# A minibinder against an AbiEi antitoxin C-terminal domain-containing protein

The target, from Bifidobacterium: MILHRLAFVGAVRKLDNASAYRTEDANTLYGRGAIIHSVAPYGTVCCAVTAAWVWLGGEFPKTIDIVSTSHFRTLTYGRKIRVFNRNAPQGHLTSIGDLHITTPQRTACDIALLSEEEAGEIYANETVCALMETYGFRPTDCLDILAANRFWQNSPRAKQFFRIIEHCF

The starting minibinder, of 69 residues: MFKFGFSATQLKTVMKIINDIMKPASNEEMNKETIIKVLKKQLKKFKKEGDKEAVEVAEKMLKRVLEKD

The two are predicted to dock like this:
């Protein structure tokens, strides 16, 4: 009842029939961090498209992306939990409030590594570039991550992208 | 601080050019010489098509690659 009225006027964005987040909270880094912390499975590390949303804002992610060796079959707030089983050492991790999340440069690597199907409706190259401009890391930061993890799927394509950026900018 | 130096509209064209560079060079080493070769080819294509915005972006990218050590 009141949730539907608030969503209709744009005061909240619905997660499902019984829950929502304030639209205003999605306008800040720490607000977006708190939103994902509340929807992600306890104790998990946010990554990839979901982490990109925390860092950049924009359209709320269609999946909840986490770093894990475990499988998650249950939807959370009507969204699939998408698991990335890639090594995430401490240098790839940080916190936004209580949210554990990949750093901007590791998030950029994860986005660059996405297959076309995994990227879905997002523009992977534009997302990576927005991360670089917003948070000021360089292509070499991402190339170092990829060089240490050369067996990750799509690593050659991701390296090509960052090498082009390094040469052109 | 890392900056691309293009407007938001121009960045869309930059990303299309980068995608085109990546496609023909899928098996090639991504070095300065290869990037210059592909940029020159793309610039010729854009001039033939009359795409003035893409020409401007490609020329700026090529200039930056040629000037960078």
């Amino acid at each position: 009842m009141i949730l539907h009225r608030l969503a209709f006027v744009g005061a909240v964005r619905k997660l499902d029939n019984a829950s929502a987040y304030r639209t205003e909270d999605a306008n800040t880094l720490y607000g977006r961090g708190a939103i994902i912390h509340s929807v992600a499975p306890y104790g998990t590390v946010c990554c990839a498209v979901t982490a990109a949303w925390v860092w950049l804002g924009g359209e709320f992610p269609k999946t909840i992306d986490i770093v894990s060796t475990s499988h998650f079959r249950t939807l959370t707030y009507g969204r699939k939990i998408r698991v990335f089983n890639r090594n995430a050492p401490q240098g790839h991790l940080t916190s936004i409030g209580d949210l554990h999340i990949t750093t901007p440069q590791r998030t950029a690597c994860d986005i660059a590594l996405l297959s076309e199907e995994e990227a879905g409706e997002i523009y992977a190259n534009e997302t990576v570039c927005a991360l670089m401009e917003t948070y000021g890391f360089r292509p070499t930061d991402c190339l170092d991550i990829l060089a240490a993890n050369r067996f990750w799927q799509n690593s050659p394509r991701a390296k090509q992208f960052f090498r082009i950026i390094e040469h052109c900018f | 601080m890392f900056k691309f130096g293009f407007s938001a509209t121009q960045l869309k064209t930059v990303m299309k050019i980068i995608n085109d560079i990546m496609k023909p060079a899928s098996n090639e080493e991504m070095n300065k010489e290869t990037i210059i070769k592909v940029l020159k080819k793309q610039l010729k294509k854009f001039k033939k098509e009359g795409d003035k915005e893409a020409v401007e972006v490609a020329e700026k990218m090529l200039k930056r690659v040629l000037e960078k050590d």

The site lay toward the target's C-terminus. One helix presented Asn125, Glu126, Cys129, Met132 and Glu133. Another ran past Arg157, Gln160, Phe161 and Ile164 to His167 and Cys168, just before the terminal Phe169. The binder met this surface with its three helices and neighboring loops. Below, residues numbered above 100 are the target's, and the rest are the binder's.

All complexes were modeled, and every binding outcome is a prediction rather than a measurement. Each round mutated the best design so far.

## Round 1: F4Y+I18W+A25S

Phe4, in the binder's opening loop, lay against Cys129, Met132, Glu133, Ile165 and Phe169. Ile18 touched Phe161 and Ile164, and Ala25's backbone hydrogen-bonded to Gln160. The mutations left the binder far weaker in prediction and were dropped. No reliable binding arrangement emerged. All three side chains grew, so crowding is plausible, though unconfirmed.

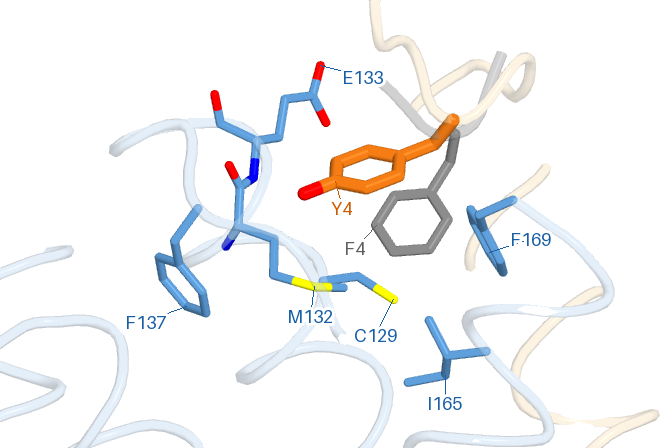
F4Y near target Cys129, Met132 and Phe169, with the old side chain gray, the new one orange and target residues blue. Each close-up shows one of several predicted models, with close polar atoms joined by dashes; some don't hold up in repeat predictions, and the text doesn't count them.

## Round 2: N31D+R64N

Asn31 only grazed His167, as Arg64 did Cys168 and Phe169. This variant was a stronger predicted binder than the start and became the best design so far. Asp31 made no lasting contact, while Asn64 hydrogen-bonded to the Cys168 backbone. A short amide may suit that exposed backbone, although the two mutations were not tested separately.

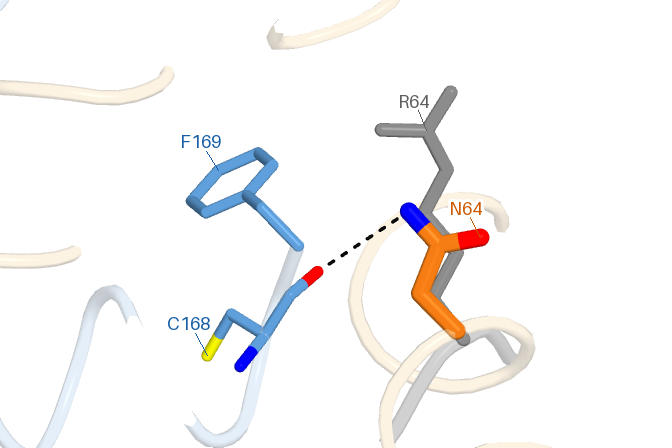
R64N beside target Cys168 and Phe169.

## Round 3: F2V+D31Q+M61L

Phe2 spanned Met132, Gly136, Arg138, Pro139 and Phe169, and Met61 touched Cys168 and Phe169. Asp31 had no regular partner. The variant lost much predicted affinity and was discarded. Val2 reached only Arg138, Leu61 lost Cys168, and Gln31 stayed free. Phe4's backbone bond to Glu133 also disappeared. The shorter, branched side chains probably left nonpolar surface uncovered.

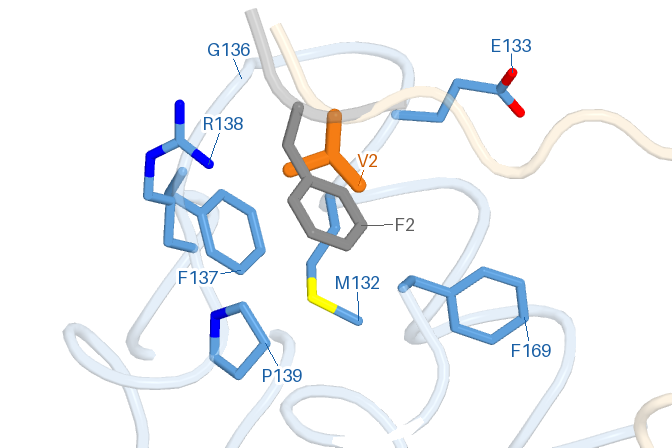
F2V with target Met132, Arg138, Pro139 and Phe169.

## Round 4: K3L+F4L+E28D

Lys3 brushed Glu133, Phe4 filled its nonpolar patch, and Glu28 formed a salt bridge with Lys159. The mutations left a weaker binder in the model and were not kept. Leu3 gained Cys129 and Glu133, but Leu4 retained only Phe169, and Asp28 lost the salt bridge. Reduced reach at positions 4 and 28 may have outweighed the gain.

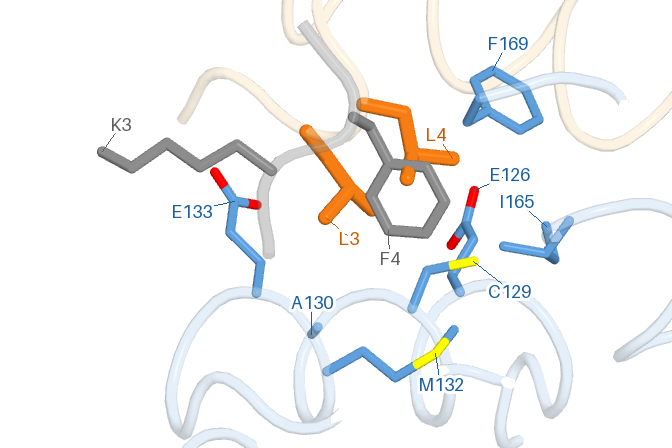
F4L and K3L near target Cys129, Glu133 and Phe169.

## Round 5: M1F+M22L+K32Y

Met1 skimmed Glu133 and Gly136, and Lys32 skimmed His167. Met22 rested on Arg157, Gln160, Phe161 and Ile164. This variant was predicted to bind far more weakly than the best design so far and was dropped. Phe1 met Gly136 and Tyr32 met His167, but Leu22 lost Arg157, and both Phe2 and Phe4 left Met132. The added peripheral packing may have come at the expense of central contacts.

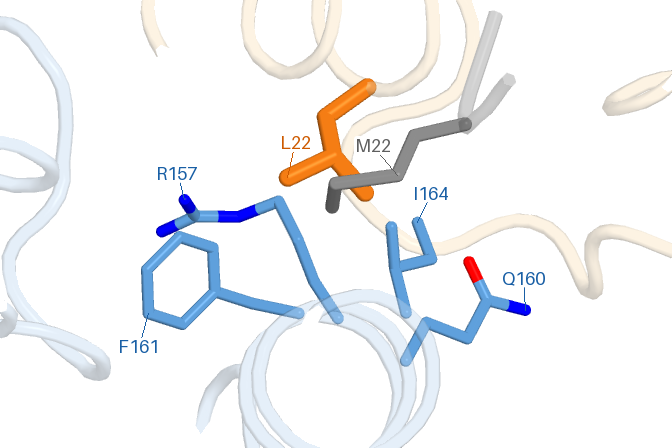
M22L among target Arg157, Gln160, Phe161 and Ile164.

## Round 6: M1S+L11K+V65A

Met1 and Leu11 both lay at the fringe of Glu133, and Val65 touched Cys168. The variant gained predicted affinity and became the best design so far. Ser1 stayed marginal, Lys11 formed a salt bridge with Glu133, and Ala65 made a backbone-to-backbone hydrogen bond with His167. Glu29 also paired with Arg163, although Phe4 lost its bond to Glu133. Charge pairing and a closer approach by the third helix could both have contributed.

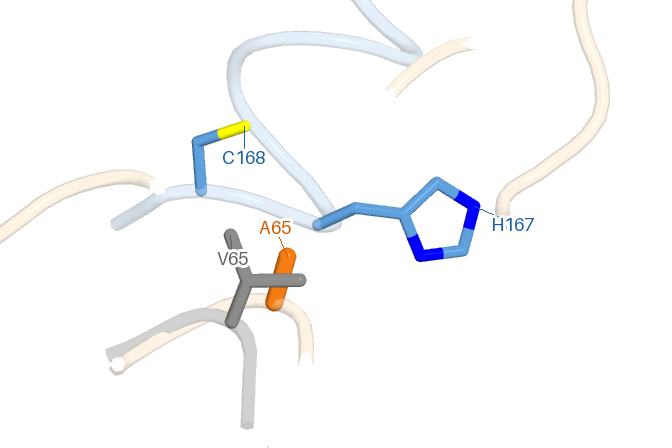
V65A beside target His167 and Cys168.

## Round 7: F4M+M15F+N27G

Phe4 still occupied its patch, Met15 lay across Asn125, Glu126 and Cys129, and Asn27 grazed Pro156 and Gln160. The mutations left predicted binding about the same and were not adopted. Met4 gave up Met132 and Ile165 but restored the backbone bond to Glu133, perhaps an even trade. Phe15 kept methionine's partners, and Gly27 had none.

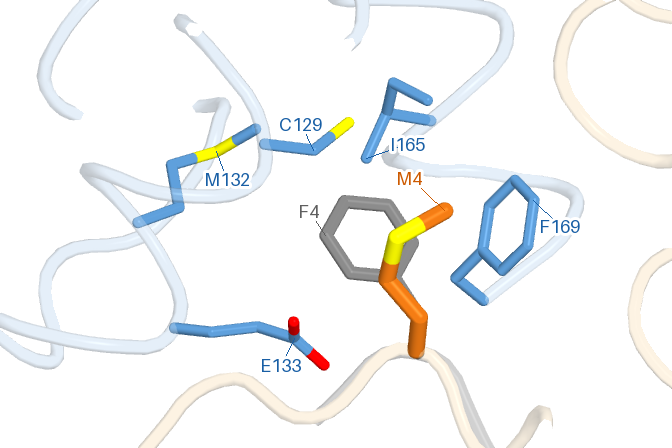
F4M with target Cys129, Met132, Glu133 and Phe169.

## Round 8: M15F+K60T

Met15 covered Asn125, Glu126 and Cys129, while Lys60 had no stable target contact. This variant was a far weaker predicted binder and was discarded. Phe15 held the same partners, and Thr60 just reached His167, so the contacts do not explain the loss. Since M15F had just been tolerated, suspicion falls on threonine, whose branched side chain tends to destabilize helices.

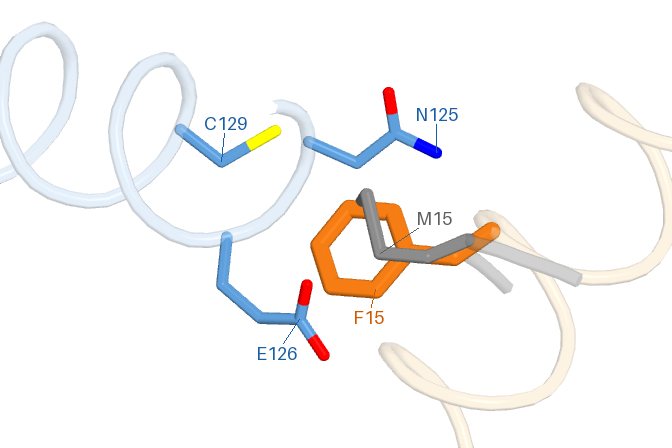
M15F against target Asn125, Glu126 and Cys129.

## Round 9: S1T+M22F+E29R

Ser1 brushed Gly136, Met22 touched Arg157, Phe161 and Ile164, and Glu29 paired with Arg163. The variant lost predicted affinity and was set aside. Thr1 settled on Gly136 and Phe22 added Asn125 and Gln160, while Ile18 shifted from Ile164 to Ile165. Arg29 made no lasting contact. Replacing an attractive charge with a repulsive one near Arg163 was a likely cost.

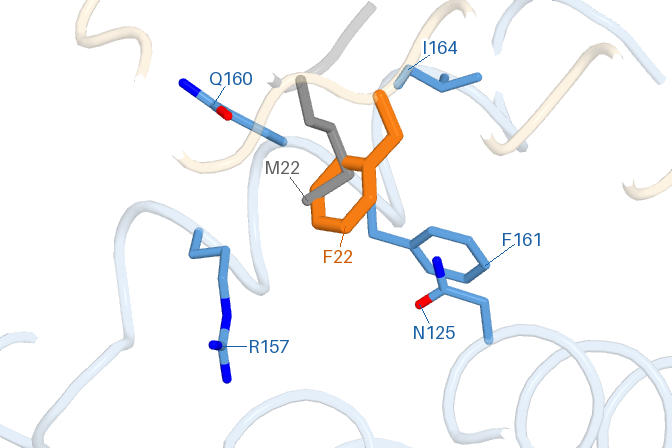
M22F among target Asn125, Arg157, Phe161 and Ile164.

## Round 10: F4M+N27G+Q42R

Phe4 sat in its patch, Asn27 lay near Pro156 and Gln160, and Gln42 had no target partner. The mutations left an equally good binder by prediction and were not retained. Met4 again exchanged some packing for the Glu133 bond, Gly27 grazed Gln160, and Arg42 stayed free. As in round 7, Ser26 lost its backbone bond to Gln160, possibly because glycine loosened the loop.

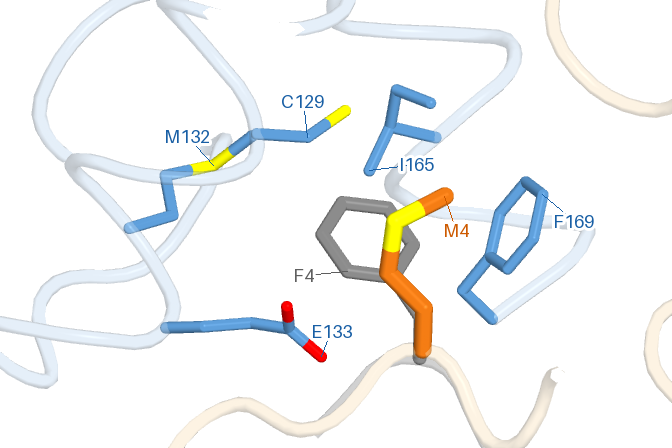
F4M near target Cys129, Glu133, Ile165 and Phe169.

## Round 11: F4R+V14F+I35K

Phe4 and Val14 both touched Phe169, and Ile35 lay on Ile164 and His167. This variant was predicted to be far weaker than the best design so far and was dropped. The binder shifted on the target. Arg4 found no stable partner, Phe14 spread onto Cys129, Ile165 and Cys168, and Lys35 hydrogen-bonded to Gln160. Phe2 lost much of its packing. Charges at two nonpolar positions, with extra bulk at a third, probably disrupted the fit.

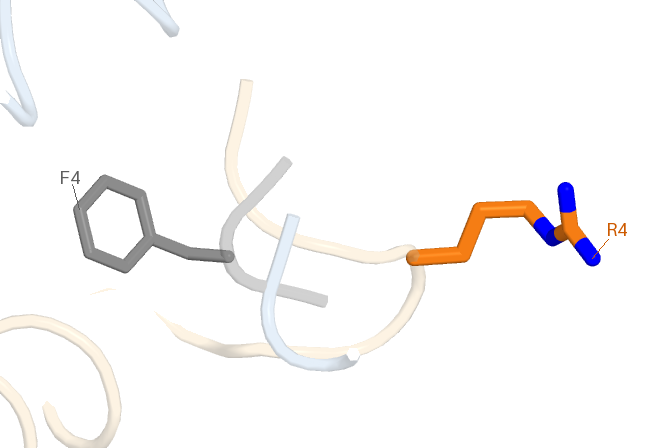
F4R with the old binder laid onto the new pose and no target residue close enough to be drawn.

## Round 12: F6Y+N64Q+K68R

Phe6 touched Phe169, and Asn64 bonded to the Cys168 backbone. Lys68 bonded to the Phe169 backbone, close to the like-charged Arg138. The variant lost modeled affinity and was not kept. Tyr6 and Arg68 preserved their links to Phe169, but Gln64 touched Cys168 without a hydrogen bond, and Lys32 lost a contact with His167. Glutamine's extra carbon may have misplaced the amide.

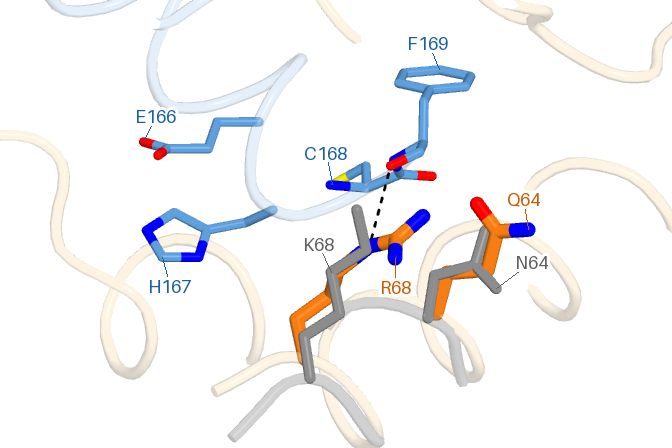
K68R and N64Q near target His167, Cys168 and Phe169.

## Round 13: K3R+I21F

Lys3 lay at the edge of Glu133, and Ile21 rested on Ile164. The mutations left a far weaker predicted binder and were discarded. Arg3 had no regular partner, and Phe21 still touched Ile164. These contacts explain little, though the ring may have been too bulky for its space.

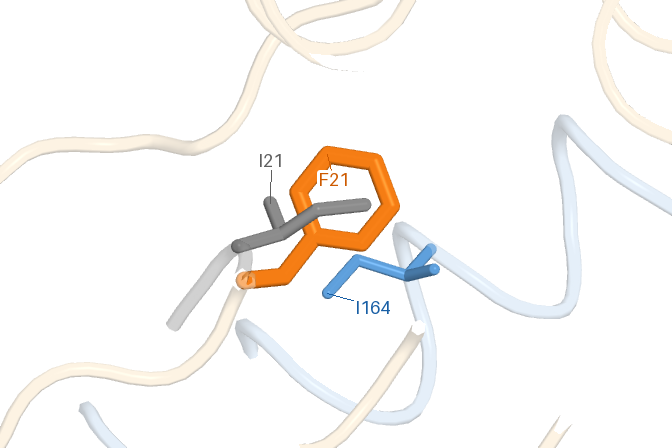
I21F beside target Ile164.

## Round 14: K11R+E29P+L39G

Lys11 paired with Glu133, Glu29 paired with Arg163, and Leu39 grazed Cys168. This variant was a weaker predicted binder than the best design so far and was dropped. Arg11 kept its salt bridge, but neither Pro29 nor Gly39 held the target. Losing the Arg163 pairing probably mattered, and glycine may have loosened the second helix.

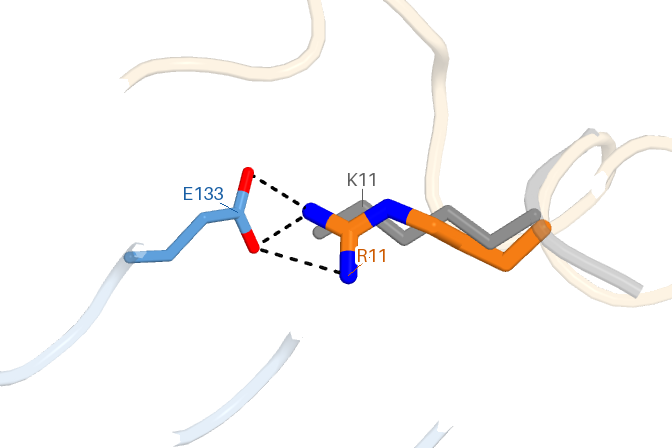
K11R beside target Glu133.

## Round 15: F4M+N19R+M22Q

Phe4 covered its usual patch, Asn19 hydrogen-bonded to Asn125, and Met22 touched Arg157, Phe161 and Ile164. The variant roughly kept its predicted affinity and was not adopted. Met4 behaved as before, and Arg19 formed a salt bridge with Glu126. Gln22 stayed on Phe161 while bonding to Asn125 and the Arg157 backbone. This mixed edge apparently accepted polar bonds in place of some packing.

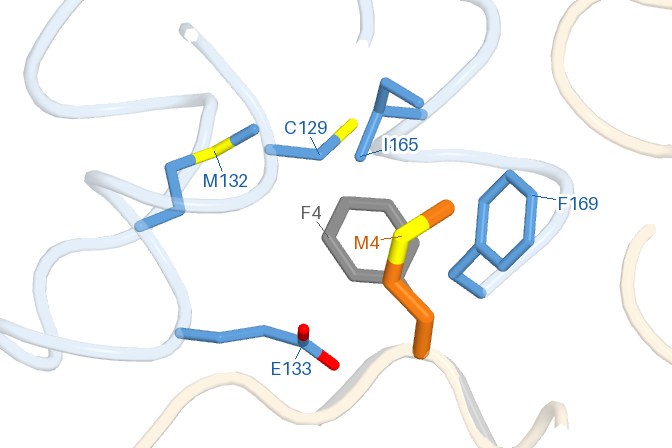
F4M beside target Cys129, Met132 and Glu133.

## Round 16: M15H+N27Q+A65S

Met15 lay across Asn125, Glu126 and Cys129, Asn27 skimmed Pro156 and Gln160, and Ala65 bonded backbone to backbone with His167. The mutations left the binder far weaker in the model and were set aside. His15 and Ser65 hydrogen-bonded to Asn125 and His167, respectively, and Gln27 stayed marginal. However, Phe2 and Phe4 lost Ile165, and Phe6 lost Phe169. The new polar contacts probably could not repay that lost packing.

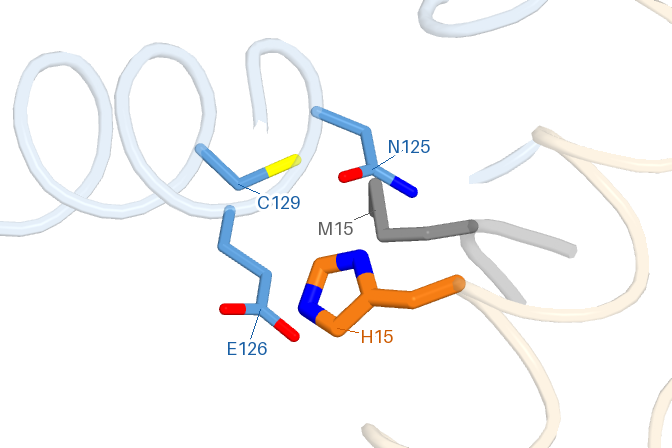
M15H against target Asn125, Glu126 and Cys129.

## Round 17: M61S+A65F

Met61 touched Cys168 and Phe169, and Ala65 sat against the His167 backbone. This variant was a far weaker predicted binder and was discarded. Ser61 lost Cys168, which Phe65 now touched, and the backbone bond to His167 vanished. Ile18, Ser26 and Lys32 also lost contacts. The large ring may have held the third helix away from the target.

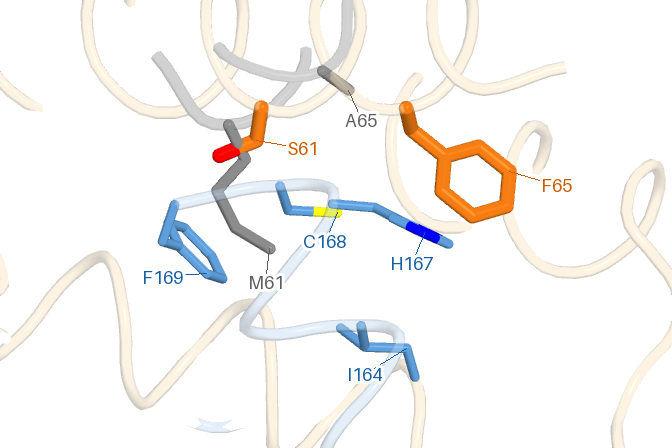
M61S and A65F near target His167, Cys168 and Phe169.

## Round 18: F4M+G5N+A25G

Phe4 occupied its patch, Gly5 had no stable partner, and Ala25 brushed Gln160. The variant gained predicted affinity and became the best design so far. Met4 touched Cys129, Glu133 and Phe169 and made its backbone bond to Glu133. Asn5 grazed Glu133, and Gly25 stayed free. Earlier F4M variants had been neutral, so the gain may reflect loop shape or the combination. The contacts do not settle it.

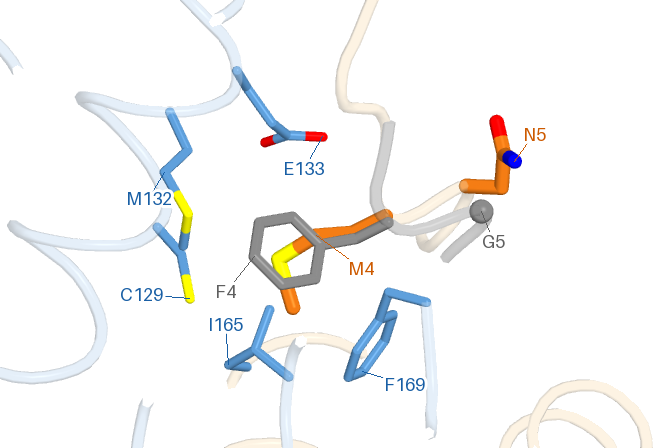
F4M and G5N near target Cys129, Glu133 and Phe169.

## Round 19: A8P+M15F

Ala8 had no lasting target contact, and Met15 lay on Asn125, Glu126 and Cys129. The mutations left predicted binding essentially unchanged and were not retained. Pro8 stayed clear of the target, and Phe15 kept the same partners. This further suggested that K60T, alone or in combination, lay behind the loss in round 8.

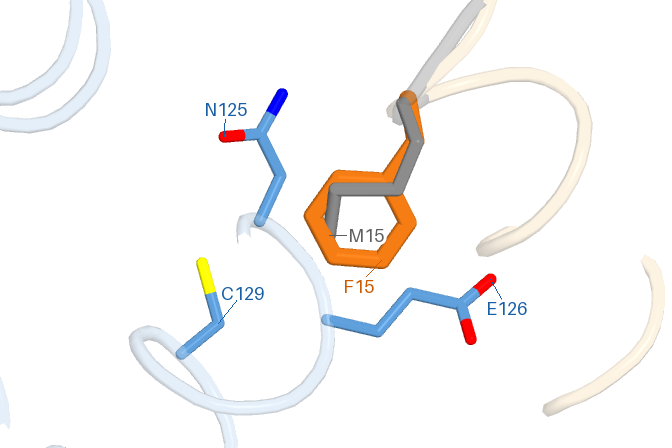
M15F with target Asn125, Glu126 and Cys129.

## The final design

The best design overall came from round 18 and carried M1S+F4M+G5N+L11K+A25G+N31D+R64N+V65A. It was predicted to bind far better than the start, with a confidently modeled interface.

Its sequence: SFKMNFSATQKKTVMKIINDIMKPGSNEEMDKETIIKVLKKQLKKFKKEGDKEAVEVAEKMLKNALEKD

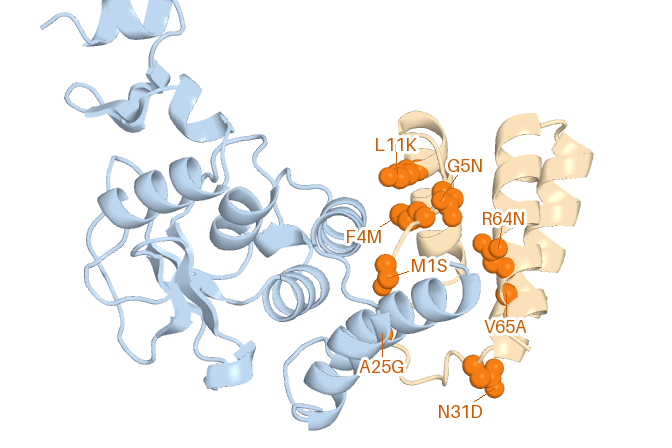
The whole final complex, with the target pale blue, the binder pale orange and side chains that differ from the start as orange spheres.

## What this target wants from a binder

The predictions favor nonpolar cover around the target's Met132, Ile165 and Phe169, supplied by binder Phe2, Phe6, Val14 and methionine or phenylalanine at position 4. Along Phe161 and Ile164, they favor isoleucine at 18, 21 and 35. Position 15 accepted methionine or phenylalanine, and position 22 methionine or, alongside Arg19, glutamine.

Around this core, they favor a positive charge at 11 for Glu133 and a negative one at 29 for Arg163. The target's tail appears best served by Met61 for packing, Asn64 and Lys68 for bonds to its backbone, and a small alanine at 65.

Because mutations came in groups, each warning is an inference. The predictions argue against shrinking Phe2 or Met61, adding charge at 4 or 35, placing large rings at 14, 18, 21 or 65, and putting threonine or glycine within the helices at 60 or 39.